# Reading substitutions at a nanobody interface with RecU

The starting design is a 113-residue nanobody that sits against a largely helical patch of the Holliday junction resolvase RecU from Hungatella, using all three CDR loops and part of its framework. Every structure and binding outcome here comes from computation, not from experiment.

Starting nanobody: EVQLVESGGGVVQPGGSLRLSCVASRITYGFDGMAWYRQTPGNQRDWLATITREGETLYADSVKGRFTVSRDNAKNTVYLQMNSLRPEDTALYYCRDNWGGYWGQGTLVTVSS

RecU target, possibly one domain of the protein: MVSNKTAGSRFEKEFAGILADHWFWVHLFQENKNGQPCDVIAMKNGRAYLIDCKDCQSEIFPLSRIEENQINAMILFSMMGNAPGMFAIRFPDRKIYLLQYTKLQELQEAGFKRINETVCRTQGIPLEQWLEWSDRDAGDNRE

Residues are numbered sequentially along each chain, not by an antibody scheme. In CDR3, W99 lies against target M86, L98, Q100, G124, I125 and W130. CDR2 covers the target helix bearing R121, T122 and Q123, while CDR1 reaches target Q129, W133 and R136. Framework Y37 hydrogen-bonds to target K103 and E106.

All substitutions are in the nanobody. Each design is compared with the parent, the best design so far, which at first is the starting one.

## E56D and L58N

What do E56D and L58N do in CDR2? E56 forms a salt bridge with target R121 and touches T122, while L58 rests on target V119, T122 and Q123.

Predicted binding is greatly reduced, and no reliable pose emerges. Aspartate has less reach and asparagine makes a nonpolar contact polar, so either could be responsible.

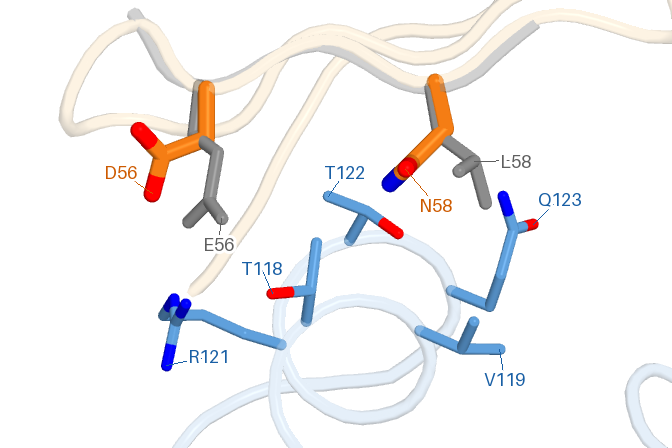
E56D and L58N, overlaid on the parent's pose near target V119, R121, T122 and Q123, with old side chains gray, new ones orange and target residues blue. Each close-up shows one of several predicted models, with close polar atoms joined by dashes; the discussion ignores those that don't recur across predictions.

## T50E and T52S

How does CDR2 respond to T50E with T52S? Both threonines lie against target T122, and T50 also hydrogen-bonds to target Q123.

The pair leaves predicted binding sharply reduced and the placement uncertain. Glutamate may crowd a charge into a tight space, while serine gives up a methyl group that could help cover T122.

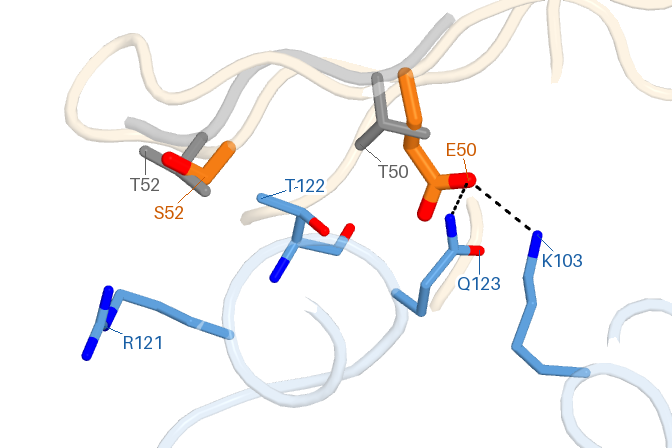
T50E and T52S beside target R121, T122 and Q123.

## Y29F, T52W and E56R

What follows from combining Y29F, T52W and E56R? In CDR1, Y29 leans on target W133 and R136, and its backbone hydrogen-bonds to R136. T52 and E56 touch target T122, and E56 pairs with target R121.

Predicted binding is much reduced, with no dependable pose. The bulky tryptophan or the positive charge facing R121 could explain it, but the three effects cannot be separated.

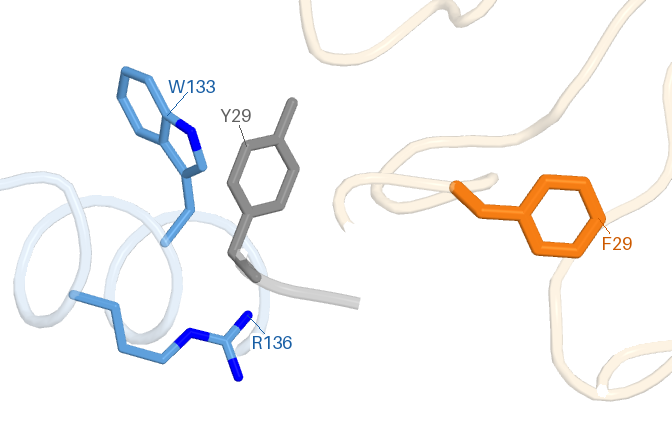
Y29F, overlaid on the parent's pose beside target W133 and R136.

## T50H and N98L

Where do T50H and N98L lead? T50 contacts target T122 and Q123. In CDR3, N98 hydrogen-bonds to target K103 and to the backbone of T122 and Q123.

Here predicted binding is heavily reduced, and the nanobody has no convincing position. A leucine side chain cannot make the asparagine's hydrogen bonds, and histidine may be too large for the threonine's space.

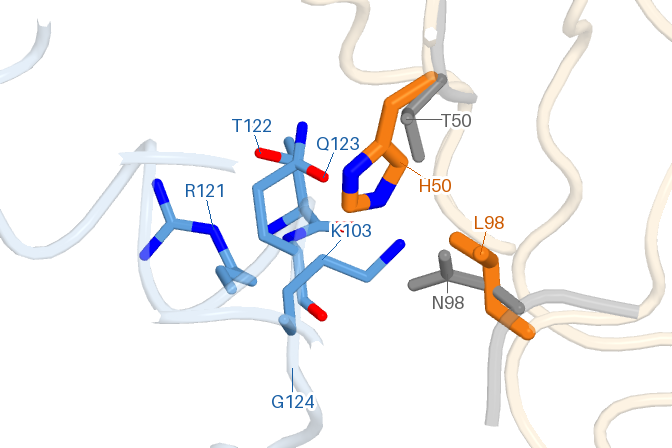
T50H and N98L, overlaid on the parent's pose near target K103, T122 and Q123.

## Y29F

What does Y29F do alone? It removes the hydroxyl from the ring that lies on target W133 and R136.

Predicted binding is improved, and this design becomes the parent. F29 keeps both packing partners and adds target D137, although the backbone hydrogen bond to R136 is gone. A less polar ring may settle more comfortably here. The earlier triple design's loss therefore probably involves T52W, E56R or both.

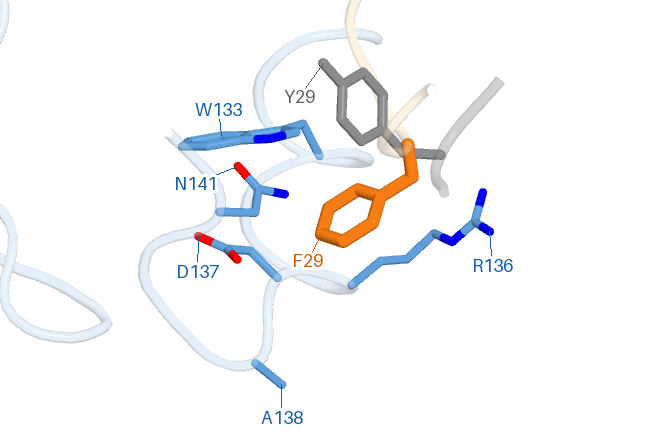
Y29F beside target W133, R136 and D137.

## L58Q

How does L58Q fare? In the new parent, L58 covers target V119 and T122.

Predicted binding is strongly reduced, without a trustworthy pose. A polar amide is probably a poor substitute for leucine against the methyl groups of valine and threonine.

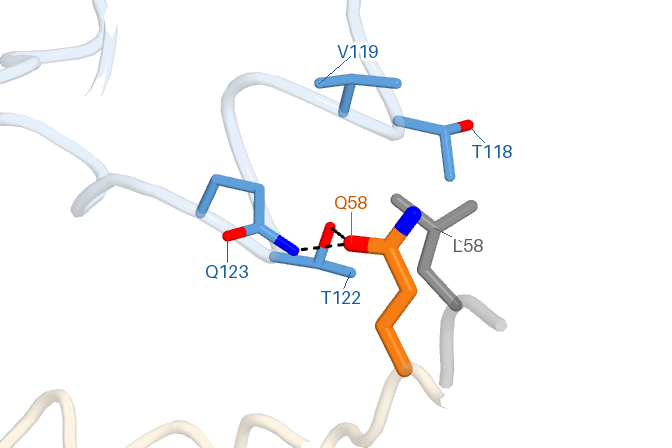
L58Q near target T118, V119, T122 and Q123.

## L58D

What happens with L58D? An acid of similar shape replaces the leucine lying on target V119 and T122.

The result is greatly reduced predicted binding and no settled pose. A carboxylate would probably have to shed water against this patch and receive little in return.

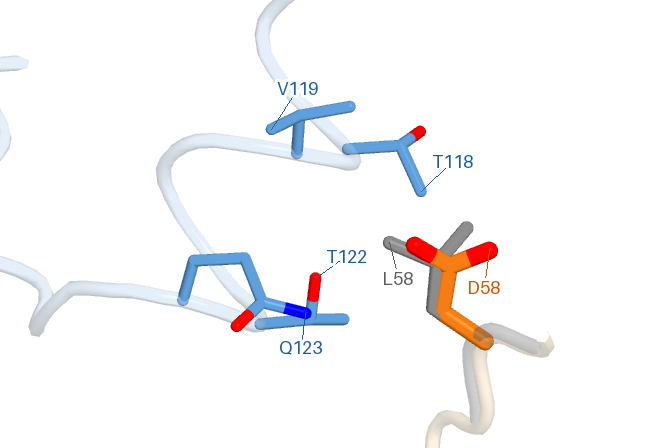
L58D, overlaid on the parent's pose near target V119 and T122.

## N98Y

What is the effect of N98Y? The asparagine links target K103 with the backbone of target T122 and Q123.

With tyrosine, predicted binding is reduced by a wide margin, and the complex cannot be placed reliably. The long ring probably cannot reproduce the hydrogen bonds of a compact amide.

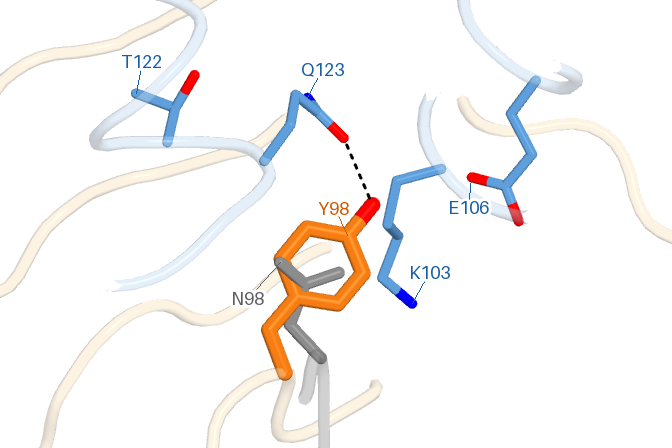
N98Y among target K103, E106, T122 and Q123.

## D32E, L58Y and N98G

How do D32E, L58Y and N98G act together? D32 in CDR1 now only grazes target Q129. L58 rests on target V119 and T122, and N98 bonds to target K103, T122 and Q123.

Predicted binding is severely reduced, and the pose is unresolved. Glycine removes the amide at 98 and tyrosine adds bulk at 58. Both are plausible causes, though no substitution is isolated.

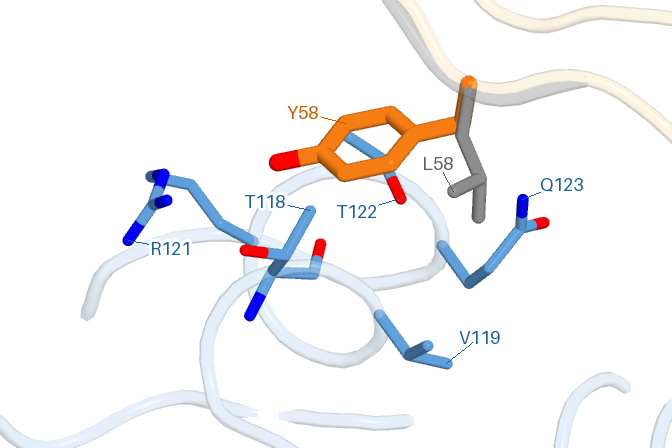
L58Y, overlaid on the parent's pose near target V119, T122 and Q123.

## L58F

What does L58F make of the contact with target V119 and T122? It swaps leucine's branched chain for an equally nonpolar ring.

Predicted binding is far reduced, with no credible pose. Being hydrophobic is apparently not enough, and the flat, larger ring may fit the patch badly.

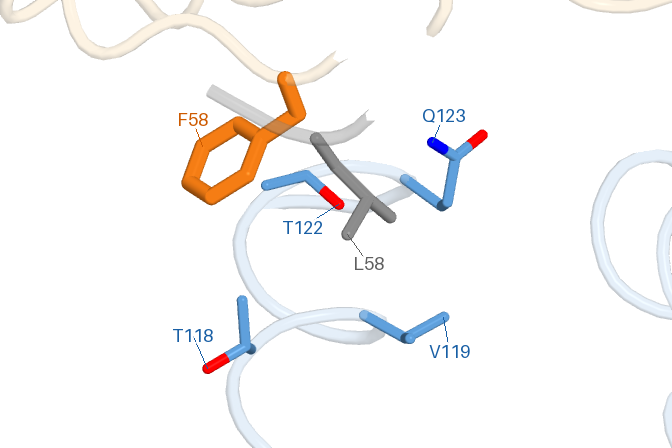
L58F beside target V119, T122 and Q123.

## E54L

What comes of E54L? This CDR2 glutamate only brushes target Q129.

The design shows a large reduction in predicted binding. L54 makes no lasting contact with the target, and losing so faint a touch does not explain the size of the drop.

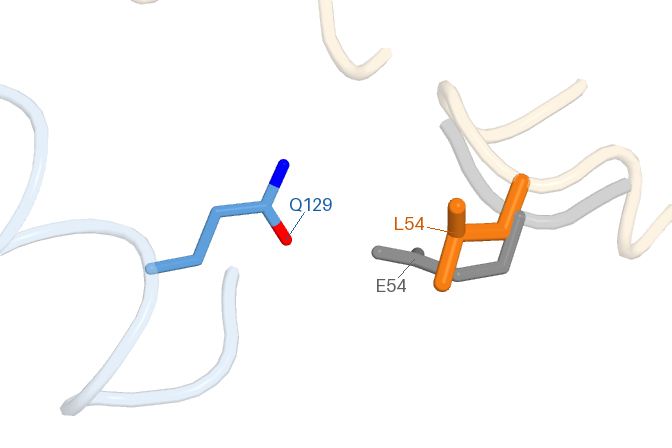
E54L near target Q129.

## T50E and L58G

What results from T50E with L58G? T50 touches target T122 and bonds to Q123, while L58 covers target V119 and T122.

Predicted binding is drastically reduced, and no clear pose forms. Glycine would leave the nonpolar patch uncovered and glutamate may be hard to bury, so either could contribute.

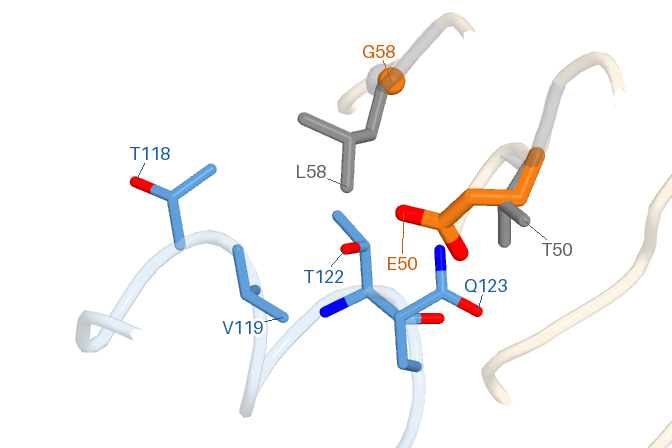
T50E and L58G, overlaid on the parent's pose near target V119, T122 and Q123.

## F29Y, G33P and L58V

How does the interface take F29Y, G33P and L58V? F29 lies on target W133, R136 and D137, G33 in CDR1 has no regular partner, and L58 meets target V119 and T122.

Predicted binding is greatly reduced, and the nanobody shifts. P33 reaches target T122 and I125, but Y29 keeps only W133 and V58 just skims T118 and T122. The hydrogen bonds from binder Y37 to target K103 and E106 vanish, as does the one from binder T50 to target Q123. A new local contact can thus come with losses across the interface.

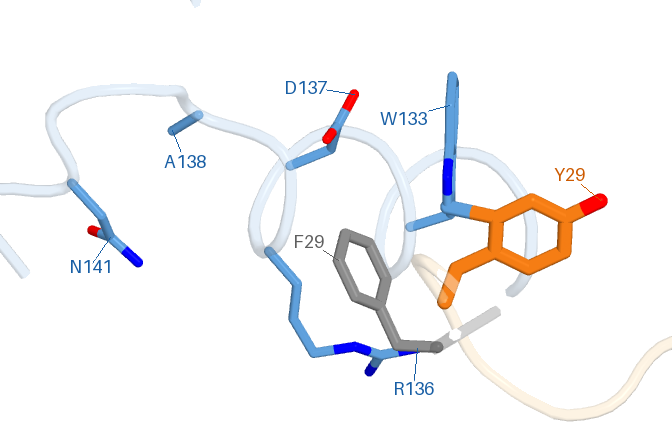
F29Y beside target W133, R136 and D137.

## L58V

What does L58V do by itself? It shortens the side chain spanning target V119 and T122 by one carbon.

Even this small change leaves predicted binding much reduced. V58 still touches T122 but loses V119. Together with the other substitutions here, this suggests that the patch needs leucine's reach and shape as well as its nonpolar character.

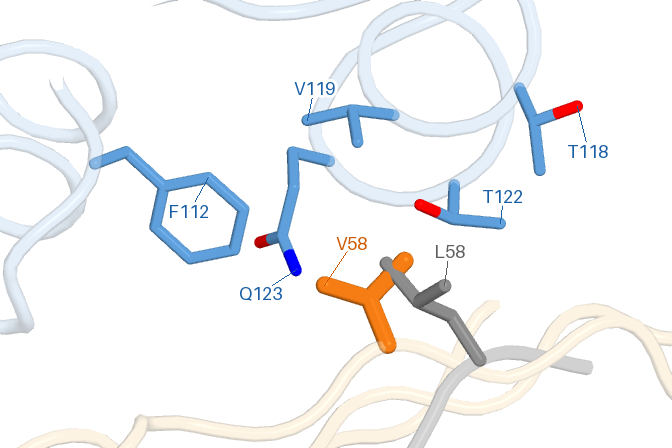
L58V near target V119 and T122.

## F31Y and G33N

What do F31Y and G33N bring to CDR1? Neither F31 nor G33 has a persistent target contact.

Predicted binding is improved, and both substitutions pass into the new parent. N33 hydrogen-bonds to the backbone of target R121, T122 and G124, where a helix gives way to a loop. Y31 lightly touches target Q129 and W133. Helix ends often expose backbone groups that an amide can satisfy, making N33 the likelier contributor, though it is not tested alone.

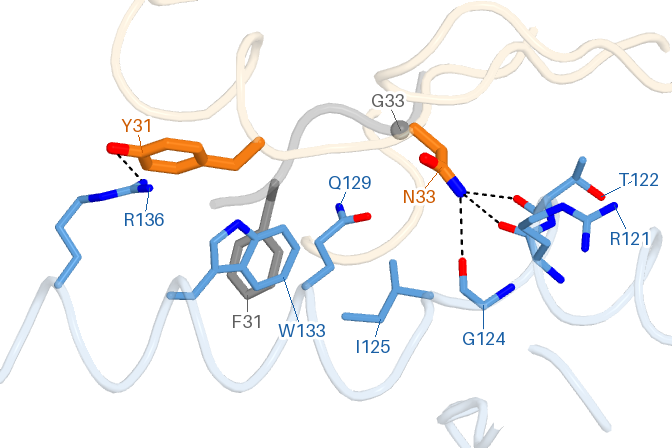
F31Y and G33N near target R121, T122, G124, Q129 and W133.

## N33Q, T52F and E54D

What is the outcome of N33Q, T52F and E54D? N33 bonds to the backbone of target R121, T122 and G124, T52 sits against T122, and E54 grazes target Q129.

Together they give sharply reduced predicted binding and no reliable pose. Glutamine may overshoot the backbone groups, or phenylalanine may crowd T122. The share of each substitution is unknown.

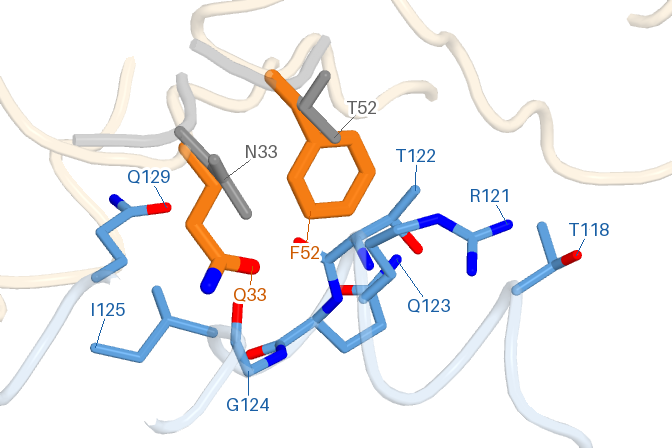
N33Q and T52F, overlaid on the parent's pose near target R121, T122 and G124.

## Y31E, E54D and G100A

How do Y31E, E54D and G100A play out? Y31 makes faint contact with target Q129 and W133, and E54 with Q129. Binder G100 in CDR3 has no steady partner.

Predicted binding is improved, and all three are kept. E31 forms a salt bridge with target R136, rests against and hydrogen-bonds to W133, and bonds through its backbone to Q129. These gains may outweigh the like charge of nearby target E132. D54 and A100 make no lasting target contact, so E31 is the most evident explanation, although it is not isolated.

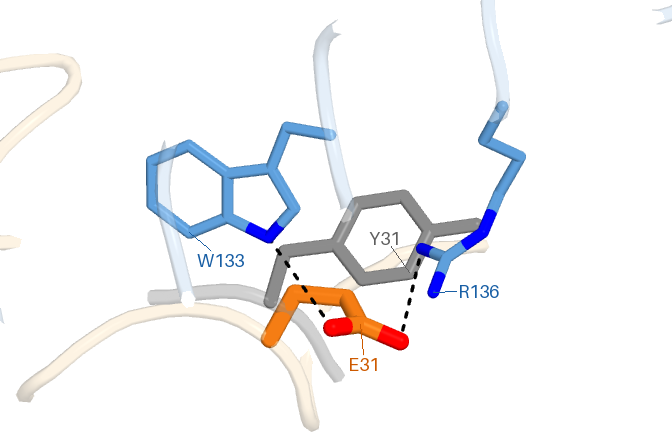
Y31E beside target W133 and R136.

## The resulting design

The best design overall carries Y29F, F31E, G33N, E54D and G100A relative to the start. Its predicted binding is greatly improved, and its interface is modelled with confidence.

Final nanobody: EVQLVESGGGVVQPGGSLRLSCVASRITFGEDNMAWYRQTPGNQRDWLATITRDGETLYADSVKGRFTVSRDNAKNTVYLQMNSLRPEDTALYYCRDNWAGYWGQGTLVTVSS

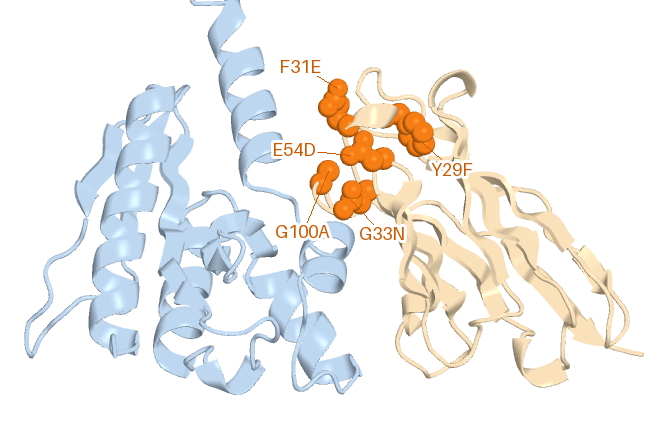
The whole final complex, with the target pale blue, the binder pale orange and the side chains that differ from the start as orange spheres.

## What this target wants from a binder

The predictions favor close-fitting side chains around target T122. Leucine at binder position 58 spans V119 and T122, and the shorter, aromatic and polar replacements tested alone all greatly reduce predicted binding. Asparagines at 33 and 98 bond to the target backbone from R121 to G124. Threonines at 50 and 52 also appear worth keeping, although they are only changed in combinations.

Binder W99 supplies broad packing against target M86, L98, Q100, G124, I125 and W133, while binder Y37 and R96 engage target E106. None of these three is varied, so their importance is inferred from contacts.

Elsewhere, the models favor complementary charges: binder E31 with target R136, binder E56 with target R121, and binder R53 with target E132. Phenylalanine is preferred to tyrosine at 29 when tested alone, though it is not among the final design's main contacts.

The predictions argue against bulky rings or added charges over T122, against giving up the amide at 98, and against leucine at 54, where both retained residues are acidic.